The target is subunit S of glutamate mutase, from Streptomycetaceae; the sequence used here may be only one domain of the protein. In glutamate mutases, this small subunit helps bind the cobalamin cofactor.

Target sequence: MAGLATPRRRIVLSTVSSDSHTWNLVFLQLLLEESGYQVTNLGPCVPDSEVIEAVREIRPFAVVISSVNGHGHLDGARLVRALRADRDPGVAGVLAVIGGKLGIHGTGNAELAAELSAAGFDAVLGEVAEPARALRLALDRAAPAGVAA

The site combines a helical surface with neighboring strand and loop edges. Target residues W23, V26, F27 and L30 offer aromatic and greasy surface, while E33 and E34 add negative charge further along. Around them lie the polar loop residues S20 and H21, the strand residues T40 and N41, and the loop residues G43, P44 and C45. A binder therefore has to cover a hydrophobic patch while also satisfying polar groups at its rim.

The starting design was a 93-residue minibinder.

Starting binder sequence: SVADDYELLSKTPDRYEYRHKKTGKPFTAEFPRNEKGGIKAGVVTFEGQEVYLPKEDDPKAKERNSGLNNWSPELKDALRVAREAFPEALAQQ

Structure prediction before any mutation:
Amino acid sequence: MAGLATPRRRIVLSTVSSDSHTWNLVFLQLLLEESGYQVTNLGPCVPDSEVIEAVREIRPFAVVISSVNGHGHLDGARLVRALRADRDPGVAGVLAVIGGKLGIHGTGNAELAAELSAAGFDAVLGEVAEPARALRLALDRAAPAGVAA
Amino acid sequence: SVADDYELLSKTPDRYEYRHKKTGKPFTAEFPRNEKGGIKAGVVTFEGQEVYLPKEDDPKAKERNSGLNNWSPELKDALRVAREAFPEALAQQ
């Protein structure tokens, strides 16, 4: 069956437990799919345990966390620490990216981004002019050479 | 562009109806504007499937979009067409 789809890299896309925004999740999913990823979208208001179980079950190339409610720093740090503490090496080692509005006050997120990186995120995409493009570039850089997204 | 596969059947300021050129199947995109011309939320509908798209935090979004991972490829294409038709809705990605 030479015409069957080549396995695509999988993304678990989610928010944090306090974030109910859907708009960004829907269009991020479409963007990631256009970039060649297979996306499992967990939706808004996702508990940490649900994210962790999705990573365990799916074994994604990356988990991408979107937060636009201003609580991304606190909720994101809690989530990624739990991921990294998991006894399963496939969960603990998953490529983890967070982006969006990370703090309540919005701008000036350099210190918060450093804290999220220290907590375990591999990429932290704060408020930038083109956040969807920044996400695509960050994921493309993490991909092994010669493998289509 | 996937939009080339669709034709616009009707258009009001807040509501566009499309039809896929090959299958004849319609979808609608509704993005009501407030008195200042801003969009606060929209809905894309295809064959009984609805995608609710609030721009701001809306605690009811999870309930309204409970089928997120079961969206058909055709509904996703409808969303891509709507994205092109309402570029202001995407300015905050």

Its helix 1 lay along the target's hydrophobic and acidic surface, with the binder's K76, R80 and R83 forming salt bridges to E33 or E34. Its loops reached S20, H21 and N41. The structures and the outcomes described here are all model predictions, and no experiment has tested them.

The first variant combined L53F, D57F and R80D. In the baseline, the binder's L53, on strand 5, packed against the target's W23 and V26. D57, in a loop, hydrogen-bonded to S20 and H21, and R80, on helix 1, formed salt bridges with E33 and E34. Together the edits were predicted to be severely damaging, so the baseline was unchanged. The model gave no reliable placement for the altered binder, leaving no new contacts to interpret. Putting a negative charge at 80, opposite the target's glutamates, probably hurt, but the three effects cannot be separated.

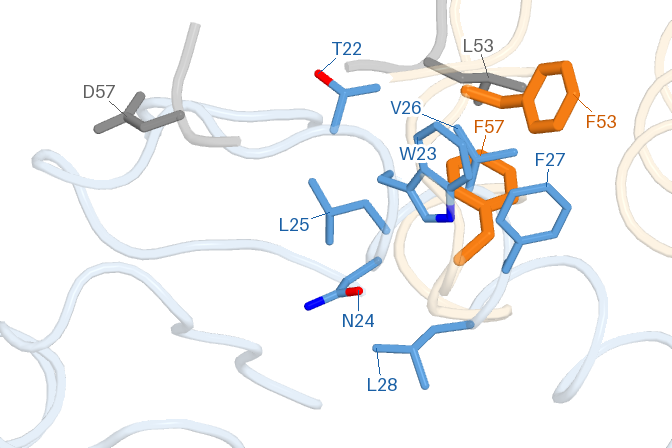
Close-up of L53F and D57F, with the variant laid onto the earlier design's pose: old side chains gray, new ones orange, and target residues including W23, V26 and F27 blue. Throughout, dashed lines are the polar contacts of just the one model drawn; the description keeps to bonds found in a majority of the models.

The next variant carried a single edit, S72T, in a binder loop. S72 had no steady contact with the target. Predicted binding was stronger, and T72 was carried forward. The new threonine made no steady contact either. Elsewhere, the binder's F86 now packed against W23 and F27, while F31 and A89 lost their packing on W23. These shifts do not clearly explain the gain.

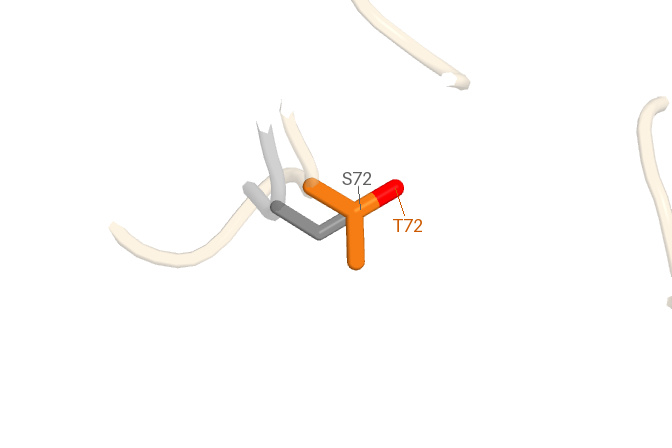
Close-up of S72T, where no target residue is close enough to be drawn.

K55Y came next, in the loop just after strand 5. The lysine had packed against the target's W23. The edit was predicted to be advantageous, and Y55 joined the baseline. Tyrosine kept the contact with W23, and its aromatic ring was probably a better partner for that tryptophan than a flexible, charged chain. Nearby, the backbone of the binder's P54 gained hydrogen bonds with the backbones of T22 and W23, though D57 lost its packing on H21.

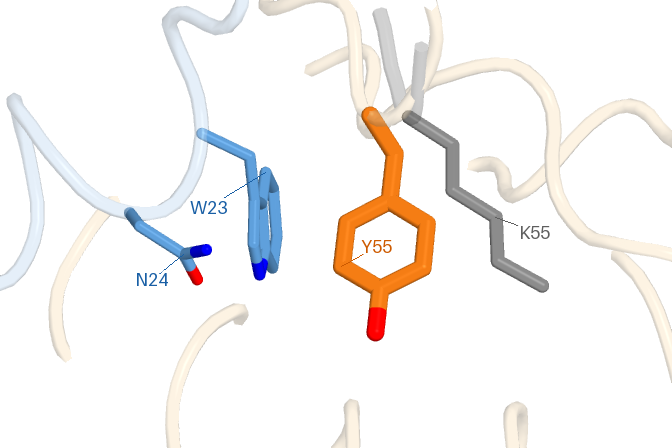
Close-up of K55Y with target residues W23 and N24.

On helix 1, R83F replaced an arginine that packed on the target's F27 and formed a salt bridge with E34. Predicted binding improved again, and F83 was carried forward. The phenylalanine packed against W23, V26, F27 and L30, a broader hydrophobic contact that likely outweighed the lost salt bridge. R80 also lost its salt bridge with E33 but kept the one with E34.

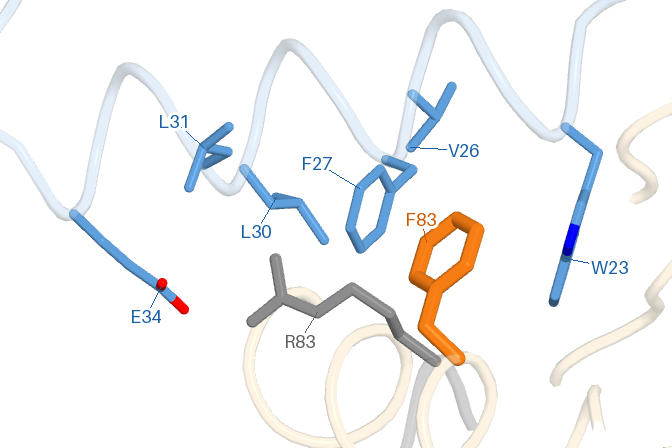
Close-up of R83F with target residues W23, V26, F27, L30, L31 and E34.

G67P then changed a loop glycine that had no steady contact with the target. The variant was predicted to bind less well, so G67 stayed. P67 made no steady contact either, and D57 even regained packing on H21. The contacts do not account for the loss; proline's restriction of the loop backbone is one possible reason.

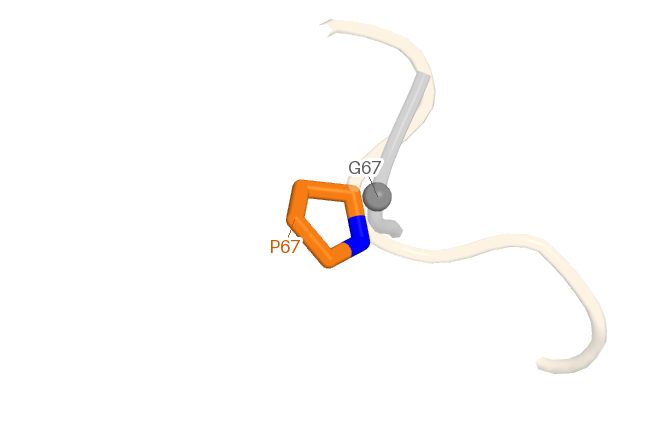
Close-up of G67P, where no target residue is close enough to be drawn.

Another variant joined E56P, L68I and K76G. In the baseline, E56 lay at the fringe of the target's S20 and H21, and L68 made only slight contact with V26, Q29, N41 and G43. K76, on helix 1, packed on L30 and formed a salt bridge with E33. The combination was predicted to be highly damaging, and none of it was kept. The model again found no dependable pose. Losing the lysine's positive charge near E33 may have contributed, but no edit can be singled out.

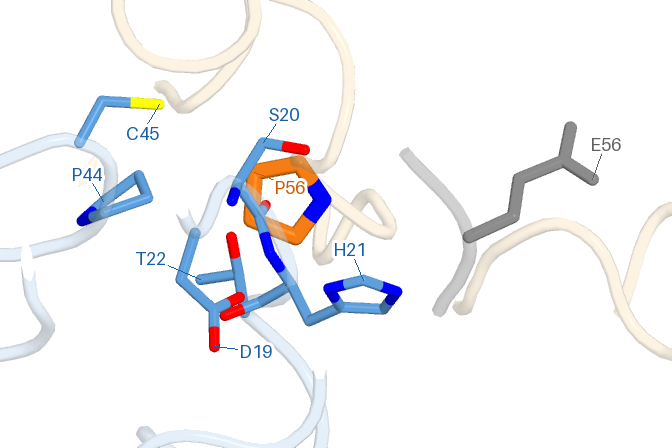
Close-up of E56P, with the variant laid onto the earlier design's pose and target residues D19, S20, H21, T22, P44 and C45.

F83N returned to the helix position where phenylalanine packed against W23, V26, F27 and L30. Predicted binding was much weaker, and F83 remained. Asparagine gained a hydrogen bond to the target's W23 and still packed on W23 and F27, but it no longer reached V26 or L30. A small polar side chain was probably a poor substitute for an aromatic one on this greasy surface.

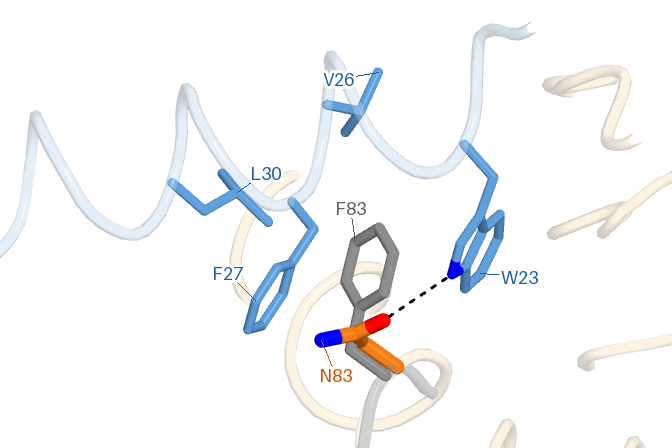
Close-up of F83N with target residues W23, V26, F27 and L30.

D57R exchanged a loop aspartate, hydrogen-bonded to the target's S20, for a longer side chain of opposite charge. This was predicted to be severely damaging, so D57 was retained. R57 only grazed S18, S20 and H21, and the hydrogen bond to S20 was gone. The backbone hydrogen bonds between P54 and the target's T22 and W23 disappeared too, as did A61's packing on S20. The simplest inference is that arginine could not replace the aspartate's polar contact here.

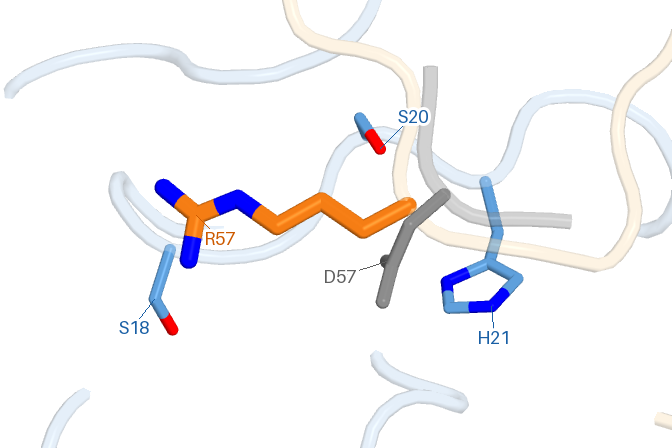
Close-up of D57R with target residues S18, S20 and H21.

The following variant brought together D58H, L68I and F83I. The backbone of D58 hydrogen-bonded to S20, L68 made only light contact with the target, and F83 packed on W23, V26, F27 and L30. Predicted binding fell sharply, and the baseline stood. H58 kept the backbone bond to S20, while I68 packed on N41 and gained a backbone hydrogen bond to Q29. I83 lost L30, and Y55 no longer packed on W23. The smaller, non-aromatic side chain at 83 may have mattered, but the edits were not tested apart.

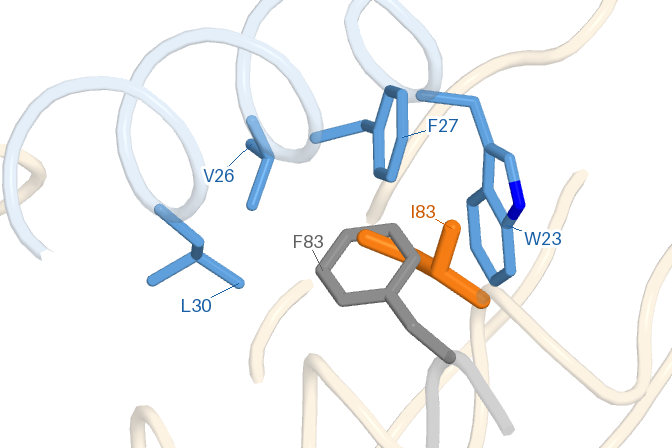
Close-up of F83I with target residues W23, V26, F27 and L30.

F86W enlarged an aromatic residue on helix 1 that packed against the target's W23. The variant was predicted to bind less well, and F86 was kept. W86 still packed on W23, so the contacts do not show why it did worse; the extra bulk may have been hard to accommodate.

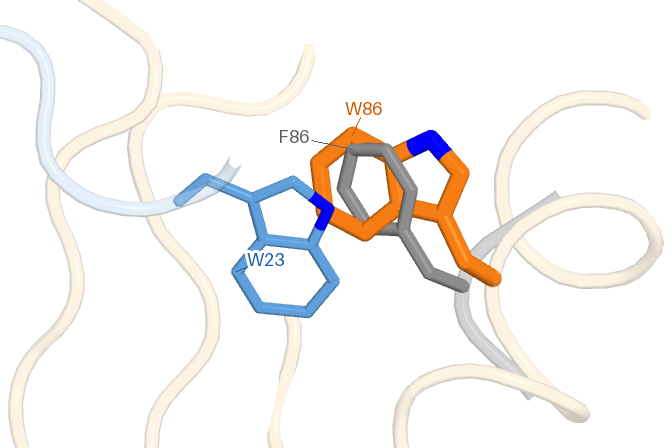
Close-up of F86W with target residue W23.

Y55K, K62R and F83R were then tried together. Y55 packed on W23, K62 formed a salt bridge with the target's E50, and F83 covered W23, V26, F27 and L30. The set was predicted to be damaging, and all three baseline residues stayed. K55 still packed on W23. R62 kept its salt bridge with E50 and added contacts with P44 and C45, including a side-chain hydrogen bond to the backbone of P44. R83 restored the salt bridge with E34 but packed only on F27. The gains around 62 evidently did not offset the rest, perhaps because two aromatic side chains had been replaced by charged ones.

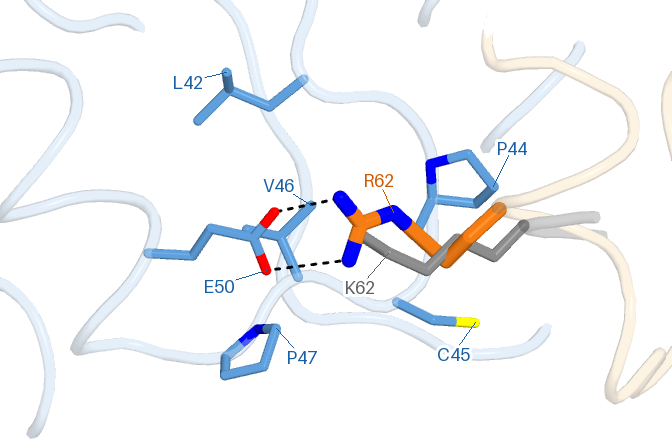
Close-up of K62R with target residues L42, P44, C45, V46, P47 and E50.

F86R placed a positive charge where phenylalanine had packed against W23. Predicted binding was far weaker, leaving F86 in the baseline. R86 still packed on W23, and Y55 gained a backbone hydrogen bond to H21. Contact alone, then, was not enough; a charged side chain probably suited this aromatic spot poorly.

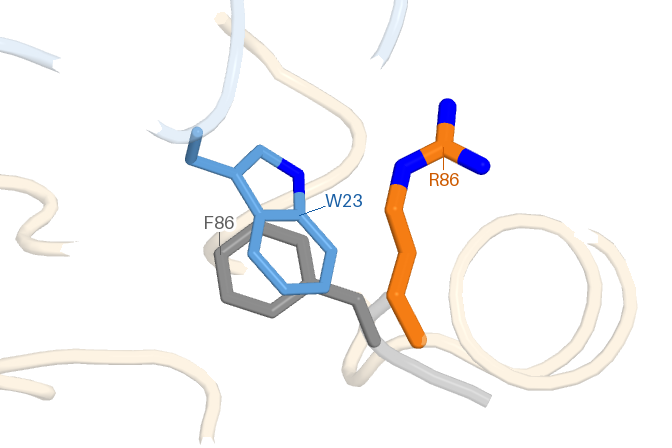
Close-up of F86R with target residue W23.

N69D altered a loop residue whose side chain hydrogen-bonded to the backbone of the target's N41. Although similar in size, the replacement was predicted to be strongly damaging, and N69 stayed. D69 made only marginal contact with N41 and lost the hydrogen bond. P54's backbone bonds to T22 and W23 were also lost, along with F31's packing on W23. The added negative charge was probably a poor match for the polar contact that asparagine had made.

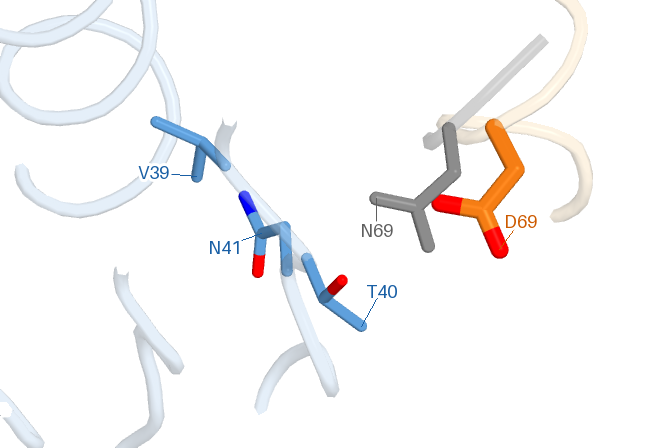
Close-up of N69D with target residues V39, T40 and N41.

P54S, L68Y and P87F were introduced together. P54, on strand 5, shared backbone hydrogen bonds with T22 and W23; L68 touched the target only lightly; and P87, on helix 1, had no steady contact. The combination was predicted to be advantageous, and all three edits entered the baseline. S54 kept the backbone bonds and added another to T22. Y68 packed on V26, N41, G43 and P44, with a backbone hydrogen bond to Q29, while F87 packed on W23 and F27. K62 lost its salt bridge with E50 but packed on C45. Tyrosine's larger aromatic surface may have helped at 68, though the gain belongs to the set.

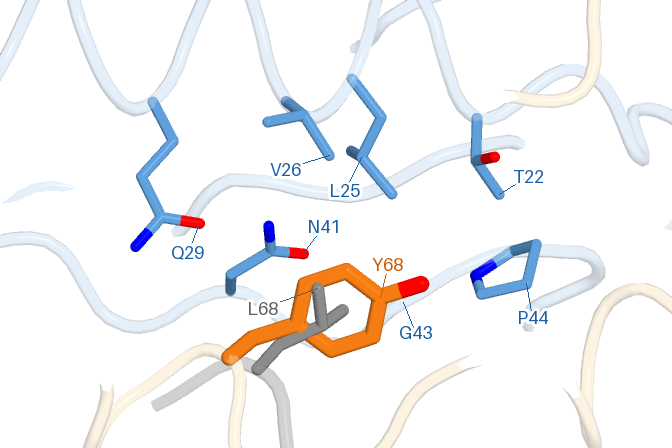
Close-up of L68Y with target residues T22, L25, V26, Q29, N41, G43 and P44.

F87S tested the new phenylalanine, which packed on W23 and F27. The edit was predicted to be tolerated, with binding essentially unchanged, so F87 stayed in the baseline. S87 had no steady contact, and N69 lost its packing on N41. The aromatic contact at 87 therefore seemed to add little, although this does not show what replacing the original proline had done.

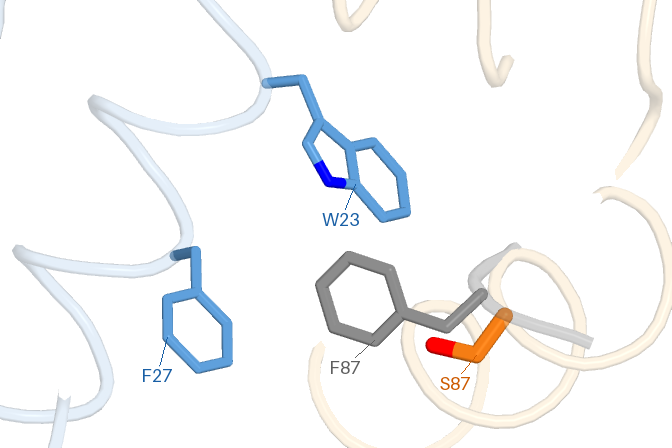
Close-up of F87S with target residues W23 and F27.

L53G, S54N and F83V formed the next variant. L53 packed on W23 and V26, S54 made backbone hydrogen bonds to T22 and W23, and F83 packed on W23, V26, F27 and L30. Predicted binding was much weaker, and the baseline was left as it was. G53 had no steady contact, N54 kept a hydrogen bond and packing only with T22, and V83 lost L30. Y55's packing on W23 and D58's backbone bond to S20 also vanished. Less hydrophobic surface at 53 and 83 is a plausible cause, but the edits cannot be ranked.

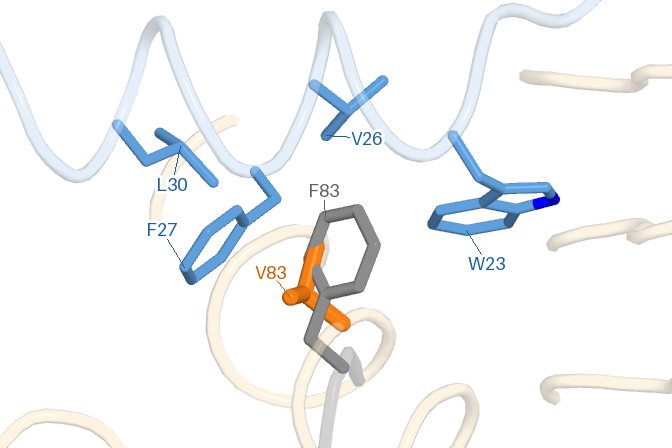
Close-up of F83V with target residues W23, V26, F27 and L30.

That left the baseline carrying S72T, K55Y, R83F, P54S, L68Y and P87F as the best design of the run, with predicted binding far stronger than the starting design's.

Final binder sequence: SVADDYELLSKTPDRYEYRHKKTGKPFTAEFPRNEKGGIKAGVVTFEGQEVYLSYEDDPKAKERNSGYNNWTPELKDALRVAFEAFFEALAQQ

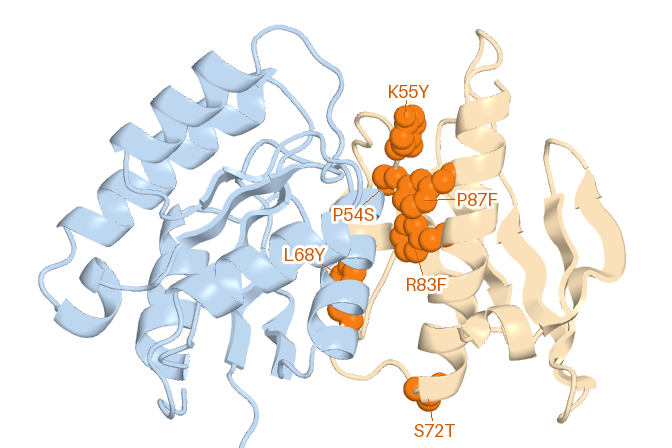
The whole final complex, with the target in pale blue, the binder in pale orange, and the side chains that differ from the start as orange spheres.

The predictions favor a binder that covers the target's W23, V26, F27 and L30 with hydrophobic, largely aromatic side chains. Position 83 gives the clearest lesson: phenylalanine improved on arginine, and asparagine alone was much worse. Isoleucine, valine and a return to arginine also appeared only in losing combinations. At 86, phenylalanine was preferred over both tryptophan and arginine, so neither more bulk nor a charge is advisable there. Tyrosine at 55 was favored over lysine against W23. L53 fills the same region, and removing or enlarging it coincided with large losses, though never in isolation.

The rim calls for polar precision. D57 near S20 should not become arginine, and N69 should keep its neutral side chain, which can bond to N41's backbone. Next to E33 and E34, positive side chains at 76 and 80 make sensible partners; the edits that removed them fared badly, but only alongside others. Tyrosine at 68 and serine at 54 belong to a favorable set whose individual shares are unknown, while the aromatic ring at 87 looks dispensable. Finally, loop positions without direct contact still matter: threonine at 72 was predicted to help and proline at 67 to hurt, for reasons the contacts do not reveal.